# Edits to a minibinder against the transketolase C-terminal domain

The target is the C-terminal domain of a bacterial transketolase.

Target sequence: MLRDGSDVTIIANGTLTHRAMKAAEILAADGIEARVLNMASVRPIDEEAIIAAAKETGAIVTCEEHTIFGGLGSAVAEVVTENAPVLMKRLGVPGIFPPTGSANFLLDEFGMSPEGIAMTATGLIKRKS

Starting binder: SFNIERLFYKYLRRLLEYAIKDPDKERAKEFVLEMIEEILEDFDDPELLKRAREIVDEFFKQQ

Predicted starting complex, target first:
Amino acid sequence: MLRDGSDVTIIANGTLTHRAMKAAEILAADGIEARVLNMASVRPIDEEAIIAAAKETGAIVTCEEHTIFGGLGSAVAEVVTENAPVLMKRLGVPGIFPPTGSANFLLDEFGMSPEGIAMTATGLIKRKS
Amino acid sequence: SFNIERLFYKYLRRLLEYAIKDPDKERAKEFVLEMIEEILEDFDDPELLKRAREIVDEFFKQQ
């Protein structure tokens, strides 16, 4: 656990962990305390940490550098739906075919800016209330 | 009160600054429009979405 919080949980891996921490700082400036988890492994995934986060914060955002199909978000959703159902949003590479070349990488990166993660988390907090 | 509009405009500005790097401007505009619709989905603020679309349209006219 990189940061404790009770209002929402952000789960990230890879380089998105740094962006998730920056998003938590944005949220804290407005009185929202986000939990941040780094999930270094998807197989096996830390089910106990996910269940605790779901029960203790009531909303989960996942962030991954890949398509959301068959990745971190899917693995977390499987744990949550079977053990502690809460509102969840998965952030990742969009489902549309991205542009070729370097533009593809840049557009994927900005789908998950610290501001984008913070807005997503705020939206979930609004819905769970 | 959390100032979601200020945060959104920061998000939009960064998104646009990177989107202009795509040589296919029509594809870049379409991607930006999809992203702002998704990010604002939970806020039910049609006026902000309308203003955001106008900003995107004007931005891509100048490119």

Structures and outcomes alike are computed: a structure prediction model's judgement of the interface, not a laboratory assay, settles every result.

## F to M at 2, L to Q at 7, R to K at 14, I to L at 39

Does the starting design, the best design so far, gain or lose affinity when these four edits are made together? In helix 1 of the binder, F2 rests against the target's D30 and T122, L7 sits among I26, E115, A118 and M119, and R14 forms a salt bridge with E115. In helix 2, I39 touches G116 and M119.

It is predicted to lose affinity. M2 holds no steady contact, Q7 keeps only I26, and L39 keeps only M119, while K14 retains the salt bridge. Nearby, N3 now meets D30 and F43 meets K126. A likely reason is that polar Q7 suits this largely greasy pocket less well than leucine, though the four edits can't be separated. The starting design stays the best.

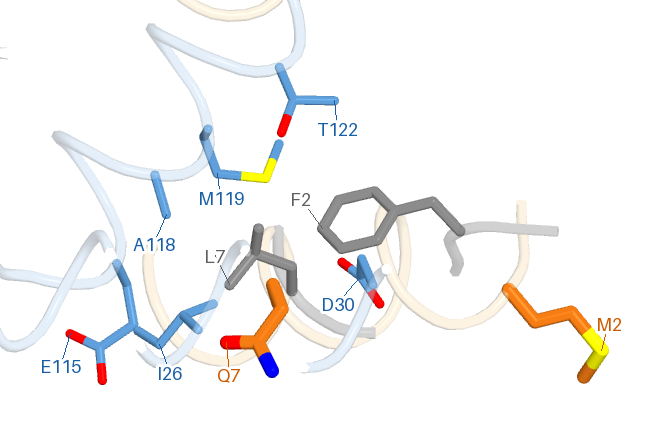
Close-up of L to Q at position 7 and F to M at position 2, with the old side chains gray, the new ones orange and target residues I26, D30, E115, A118, M119 and T122 blue. Each close-up shows one of several predicted models, with close polar atoms joined by dashes; the text counts only contacts that most of the models share.

## L to A at 7, Y to F at 11, R to I at 14, D to A at 22

Is the interaction likely to be reinforced by these edits to the starting design? L7 fills the pocket around the target's I26, E115, A118 and M119. One turn on, Y11 lies against E115 and G116, and R14 pairs with E115. D22, in the loop after helix 1, touches P99 and A103.

No, it is likely undermined, and by a large margin in the prediction. The model can't place this design reliably, so its new contacts can't be read. The set shrinks one greasy side chain and removes two charges, including the partner of E115, which may be why the interface fails. No single edit can be blamed, and the best design so far is unchanged.

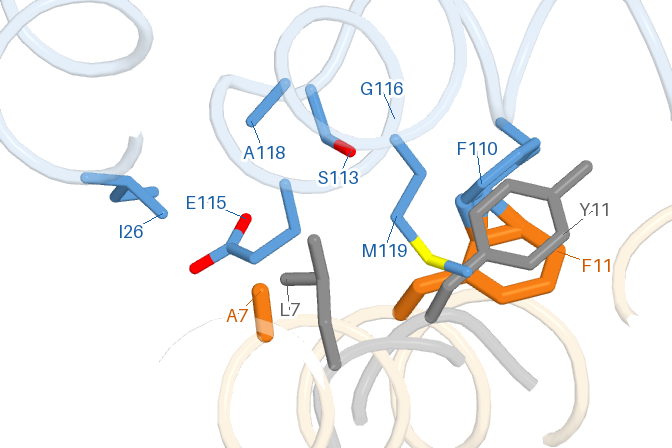
Close-up of L to A at position 7 and Y to F at position 11, with target residues I26, F110, S113, E115, G116, A118 and M119.

## F to Y at 2, F to A at 8, A to I at 19, E to L at 34

Is there a binding penalty from this group, again made on the starting design? F2 leans on the target's D30 and T122, and F8, also in helix 1, leans on M119. A19 has no steady contact, and E34 in helix 2 only grazes I96.

Yes, a penalty is predicted. The pose is again too uncertain to show what the new residues do. Cutting F8 down to alanine removes most of a greasy side chain that faced M119, a plausible contributor, but the other three edits came with it. The starting design remains the one to beat.

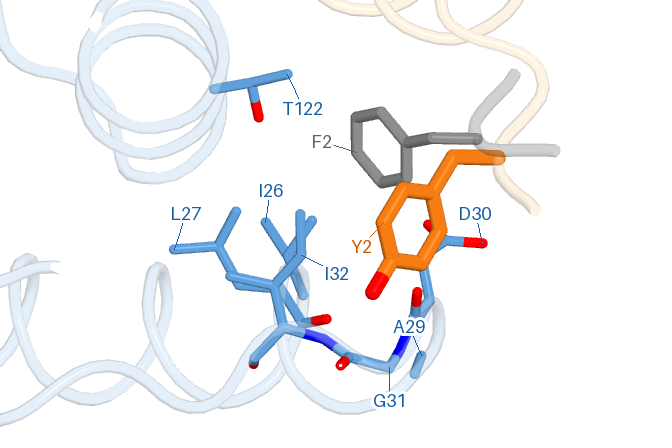
Close-up of F to Y at position 2, with the variant laid onto the earlier design's pose and target residues I26, L27, A29, D30, G31, I32 and T122.

## R to V at 27

Does a lone edit at the start of helix 2 gain or lose affinity compared with the best design so far? R27 lies along the target's P99.

The expected result is a loss. V27 has only a faint contact with T100, even though D22 picks up S102 and F31 picks up L106. Valine is shorter than arginine and carries no charge, so it probably can't cover the same ground. Arginine stays at 27.

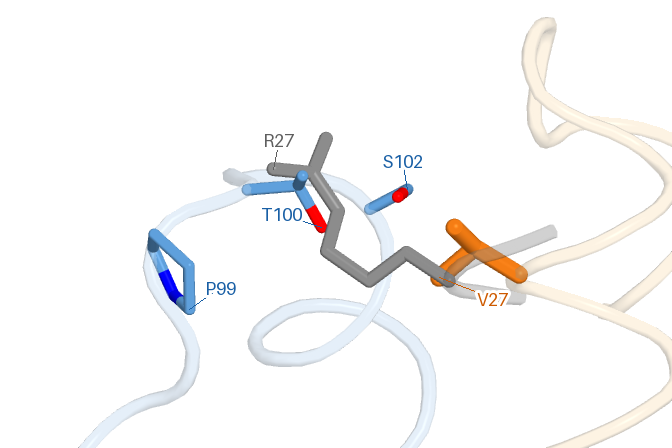
Close-up of R to V at position 27, with target residues P99, T100 and S102.

## Y to F at 11, R to A at 27, M to I at 35, F to L at 43

Would these four edits reinforce the starting design's hold on the target? Y11 touches the target's E115 and G116, R27 touches P99, and M35 is only marginally in reach of G111. F43, in helix 2, is wedged among M119, T122 and G123.

Far from it: the interaction is predicted to be badly undermined. No dependable pose emerges, so the damage can't be traced to a contact. The set does replace two aromatic or long side chains at the interface, F43 and R27, with smaller ones, which may matter. None of the four is carried forward.

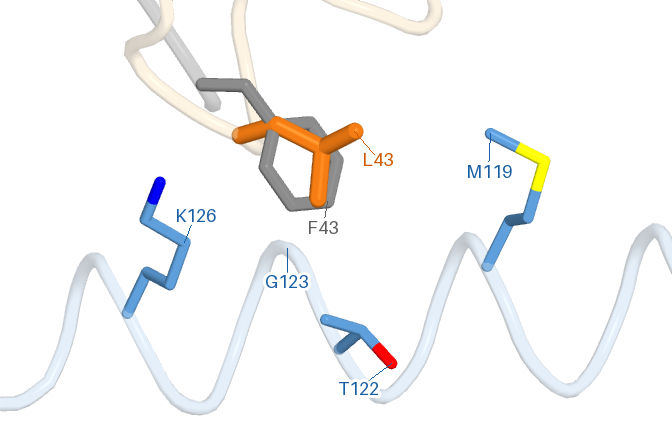
Close-up of F to L at position 43, with target residues M119, T122, G123 and K126.

## F to K at 8, Y to N at 18, R to V at 27, F to A at 43

What penalty, if any, comes from this set on the starting design? F8 meets the target's M119, Y18 at the far end of helix 1 meets L106 and F110, R27 meets P99, and F43 meets M119, T122 and G123.

A large one, according to the prediction, with no trustworthy pose to examine. Three aromatic residues vanish at once, and one of them becomes a charged lysine facing M119, so a loss of greasy contact is the likely theme. How much each edit contributes is unknown, and the best design so far still stands.

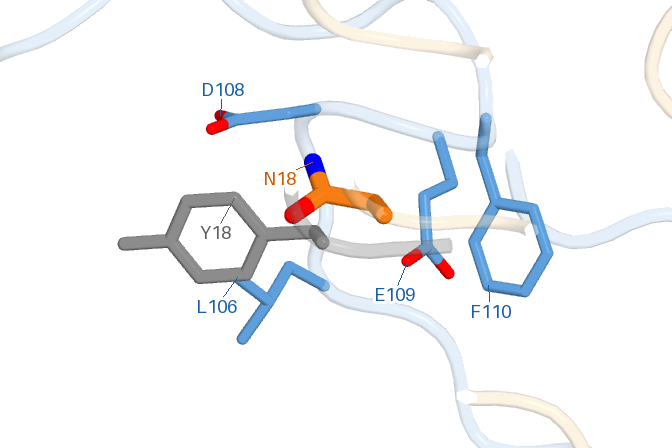
Close-up of Y to N at position 18, with target residues L106, D108, E109 and F110.

## E to R at 41

Does reversing the charge at position 41 change the affinity of the best design so far? E41 sits in helix 2 and comes only loosely near the target's K89, which is mainly held by D42.

Neither gain nor loss: affinity is predicted to be conserved. R41 makes no steady contact. D42 gives up its salt bridge with K89, but E38 forms one instead, which probably balances the account. R14 also ends up close to the target's R19, a like charge. The edit isn't adopted.

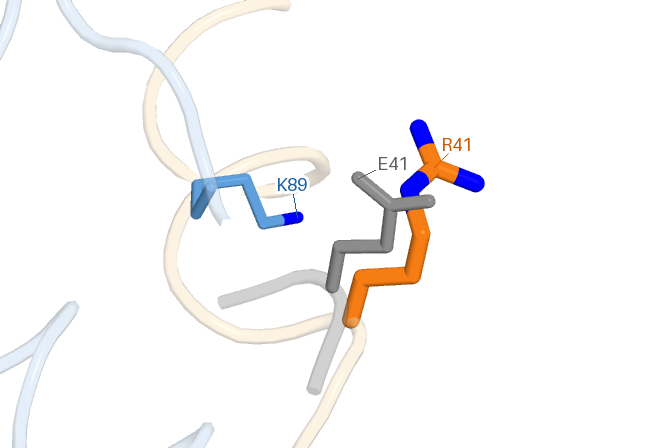
Close-up of E to R at position 41, with target residue K89.

## P to Y at 23

Is the interaction likely to be reinforced by placing an aromatic residue in the loop after helix 1? P23 has no steady contact with the target in the starting design.

No, it is likely left as it was. Y23 just reaches G101 and S102, and the whole binder shifts. Y11 gains F110 and M119 and F31 gains L106, while F2 loses D30, I4 loses M119 and L7 loses E115. These gains and losses seem to cancel. Proline stays in the best design so far.

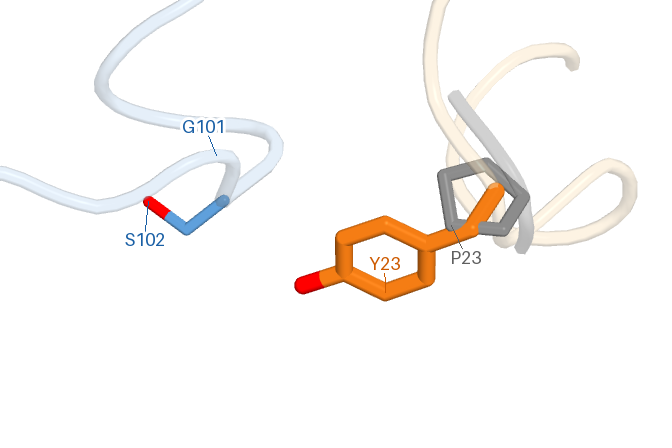
Close-up of P to Y at position 23, with the old binder laid onto the new pose and target residues G101 and S102.

## I to L at 39

Any binding penalty from this edit when it is made alone? I39, midway along helix 2, rests on the target's G116 and M119.

None, and no bonus either, in the model's view. L39 touches the same two residues. Y11 adds a hydrogen bond from its side chain to the backbone of F110, and D22 reaches S102, while L7 lets go of A118. Leucine and isoleucine are alike in size and greasiness, which likely explains the tie. The starting design keeps its isoleucine.

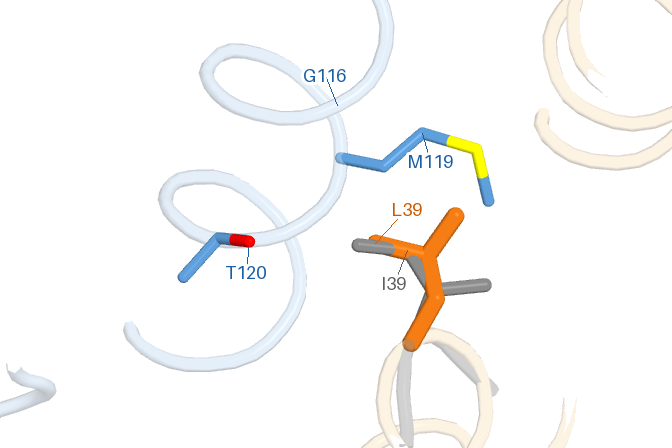
Close-up of I to L at position 39, with target residues G116, M119 and T120.

## D to S at 42

Does the binder gain or lose affinity when this acid in helix 2 becomes a serine? In the best design so far, D42 forms salt bridges with the target's K89 and R127 and also lies against G123.

It is predicted to lose affinity. S42 still touches R127, but both salt bridges are gone, as expected for a side chain without charge. The pose shifts too: Y11 gains F110 and M119 and L15 gains L107, while I4 loses M119 and L7 loses I26 and E115. Aspartate is kept.

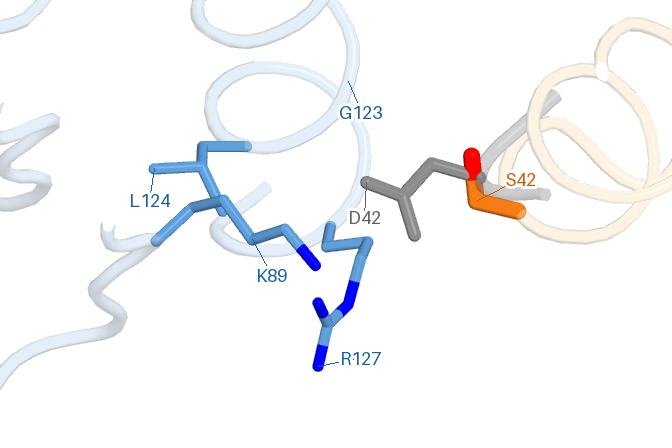
Close-up of D to S at position 42, with target residues K89, G123, L124 and R127.

## Y to F at 11, R to K at 14, R to S at 27, L to V at 40

Is the interaction likely to be strengthened by these four edits to the starting design? Y11 touches the target's E115 and G116, R14 bridges to E115, R27 covers P99, and L40 in helix 2 has slight contact with M119.

No, the model expects it to weaken. Yet F11 touches more than Y11 did, adding F110 and M119, and S27 hydrogen bonds to N104. K14 stays beside E115 without a salt bridge, and V40 has no steady contact. In the shifted pose, R6 bridges to D30, F2 trades T122 for I125, F43 gains K126, I4 drops M119 and L7 drops I26. With so much exchanged, the contacts don't single out a cause. The best design so far doesn't change.

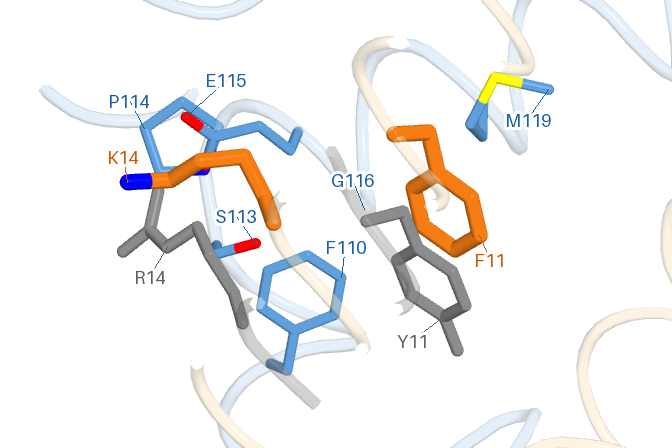
Close-up of Y to F at position 11 and R to K at position 14, with target residues F110, S113, P114, E115, G116 and M119.

## F to L at 43

Does this edit, now on its own, carry a binding penalty? F43 in helix 2 of the starting design sits against the target's M119, T122 and G123.

Yes, a penalty is predicted. L43 holds on to T122, and its backbone hydrogen bonds to K126, but M119 and G123 are lost. D42 also loses its packing against G123 and R127, though Y11 gains M119. Leucine is greasy but smaller than phenylalanine and not aromatic, so it probably fills this spot less well. Phenylalanine stays.

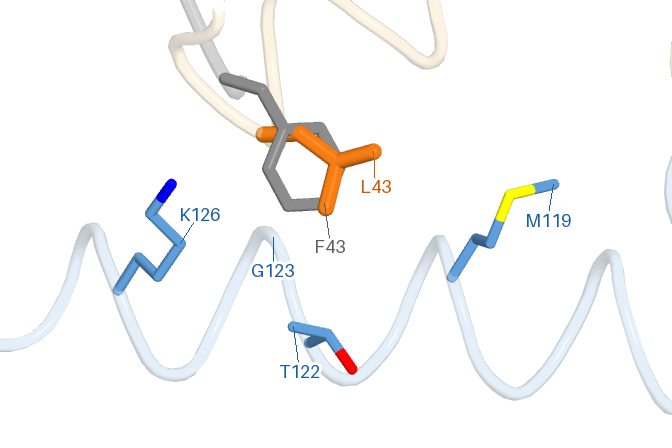
Close-up of F to L at position 43, with target residues M119, T122, G123 and K126.

## N to F at 3

What happens to affinity when a polar residue near the start of helix 1 becomes aromatic? N3 has no steady contact with the target in the best design so far.

The design is predicted to gain affinity. F3 settles against I26 and D30. In return F2 loses D30 and T122, and I4 loses M119. The new greasy contact with I26 likely outweighs what its neighbours give up. F3 is carried forward, and this design becomes the best so far.

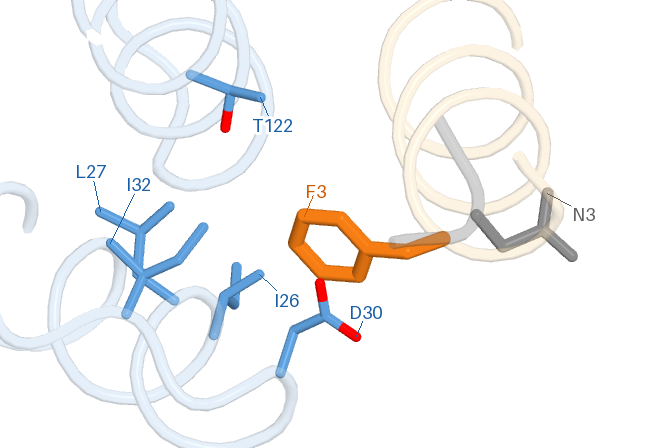
Close-up of N to F at position 3, with target residues I26, L27, D30, I32 and T122.

## F to W at 43

With F3 in place, is the interaction likely to be reinforced by a larger aromatic residue at 43? F43 still touches the target's M119, T122 and G123.

No, it is likely left as is. W43 touches M119, T122 and K126, and its side chain hydrogen bonds to the backbone of M119. As the pose shifts, S1 hydrogen bonds to D30, F3 reaches A29 and I4 reaches M119, but L7 loses A118 and M119, and Y11 loses E115. What tryptophan adds seems to be paid for in helix 1. The best design so far keeps F43.

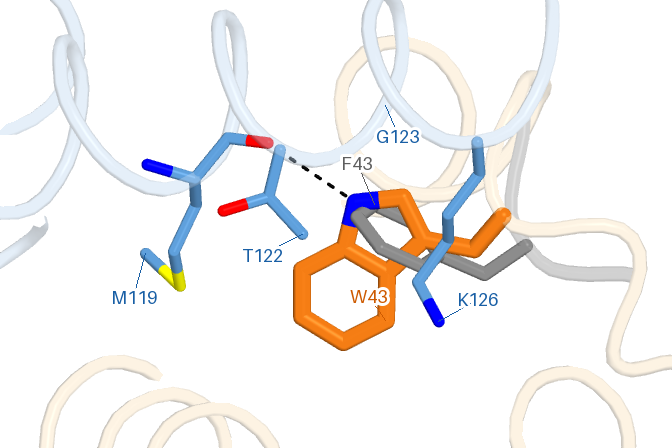
Close-up of F to W at position 43, with target residues M119, T122, G123 and K126.

## Y to N at 18, K to Q at 21, M to Q at 35, D to E at 57

Is there a penalty when these four edits join F3? In the best design so far, Y18 touches the target's L106 and E109, K21 only skims L106, and M35 in helix 2 touches F110. D57, in helix 3, is away from the target.

None; the prediction is a bonus. N18 now touches F110, Q21 skims L106 as before, and neither Q35 nor E57 has steady contact. The interface contacts don't explain the gain, since they hardly grow, and the edits can't be credited one by one. All four are carried forward with F3.

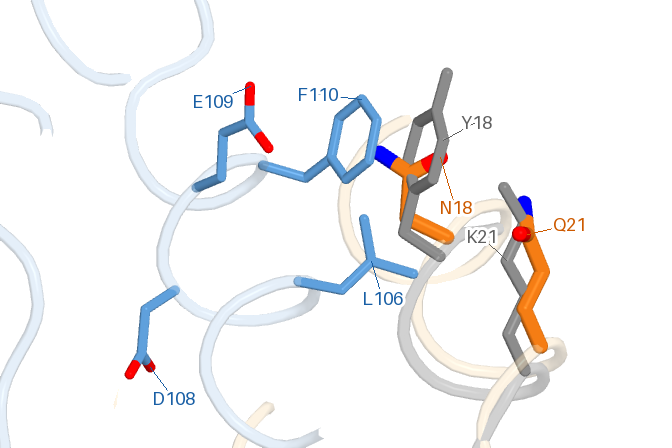
Close-up of Y to N at position 18 and K to Q at position 21, with target residues L106, D108, E109 and F110.

## L to E at 7, Y to H at 11, A to K at 19, D to L at 42

Does the updated best design so far gain or lose affinity with these edits? L7 is surrounded by the target's I26, E115, A118 and M119, Y11 touches E115 and G116, A19 slightly meets L107, and D42 bridges to K89 and R127.

A large loss of affinity is predicted, and the pose can't be trusted in detail. E7 would bring a negative charge into a greasy pocket beside the target's own E115, and L42 can't form salt bridges, so a mismatch of charge is the likely trouble. The share of each edit is unknown, and none is kept.

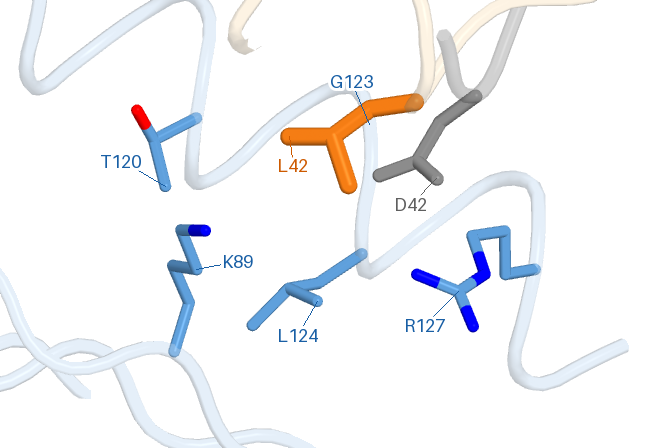
Close-up of D to L at position 42, with target residues K89, T120, G123, L124 and R127.

## I to R at 39

Is the interaction likely to be reinforced by a long, charged residue in the middle of helix 2? I39 again rests on the target's G116 and M119.

No, it is likely undermined, and severely. R39 touches G111 and loses both G116 and M119. A charged side chain probably fits poorly where a greasy one had met M119. Isoleucine remains.

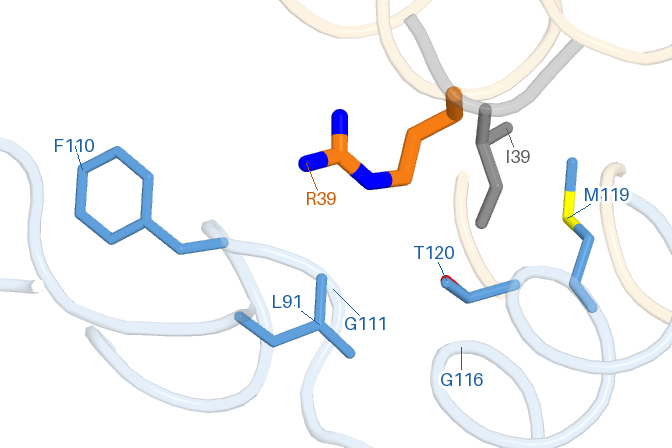
Close-up of I to R at position 39, with target residues L91, F110, G111, G116, M119 and T120.

## The design that results

The overall best is the starting design with F3, N18, Q21, Q35 and E57. It is predicted to bind far better than the start, with a confident modelled interface.

Final binder: SFFIERLFYKYLRRLLENAIQDPDKERAKEFVLEQIEEILEDFDDPELLKRAREIVEEFFKQQ

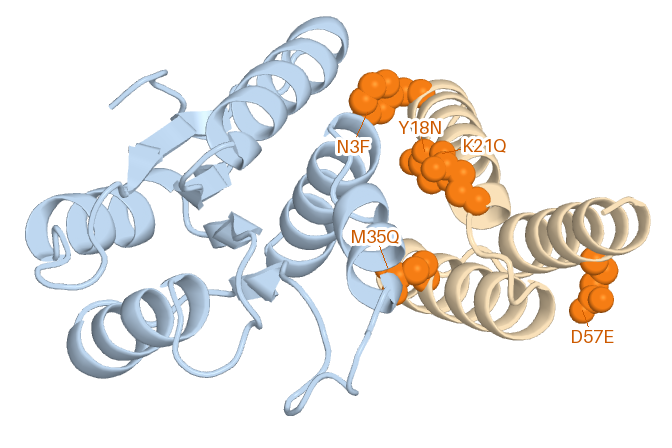
The whole final complex, with the target pale blue, the binder pale orange and the side chains that differ from the start shown as orange spheres.

## What this target wants from a binder

The predictions favor a greasy face on helices 1 and 2, set against the target's I26, M119 and T122, with charges at its edges. Position 39 has the clearest rule: isoleucine and leucine do equally well alone, while arginine is very costly. Position 43 wants a large aromatic residue, since tryptophan matches phenylalanine and leucine alone falls short. At position 3, phenylalanine beats asparagine by reaching I26.

Position 42 favors an acid to pair with the target's K89 and R127, as serine alone is worse. Position 27 favors arginine over valine beside P99. Positions 23 and 41 tolerate change, at least to tyrosine and arginine.

Other lessons are less certain because the edits came in groups. Every group that replaces L7 or F8 does worse, which fits a need for greasy side chains there. Groups that change Y11 or R14 also do worse, but neither position is tested alone. N18 appears in both a failing group and a successful one, so its own effect is open. What to avoid is clearer: charge or lost bulk in the greasy center, and lost acidity opposite K89 and R127.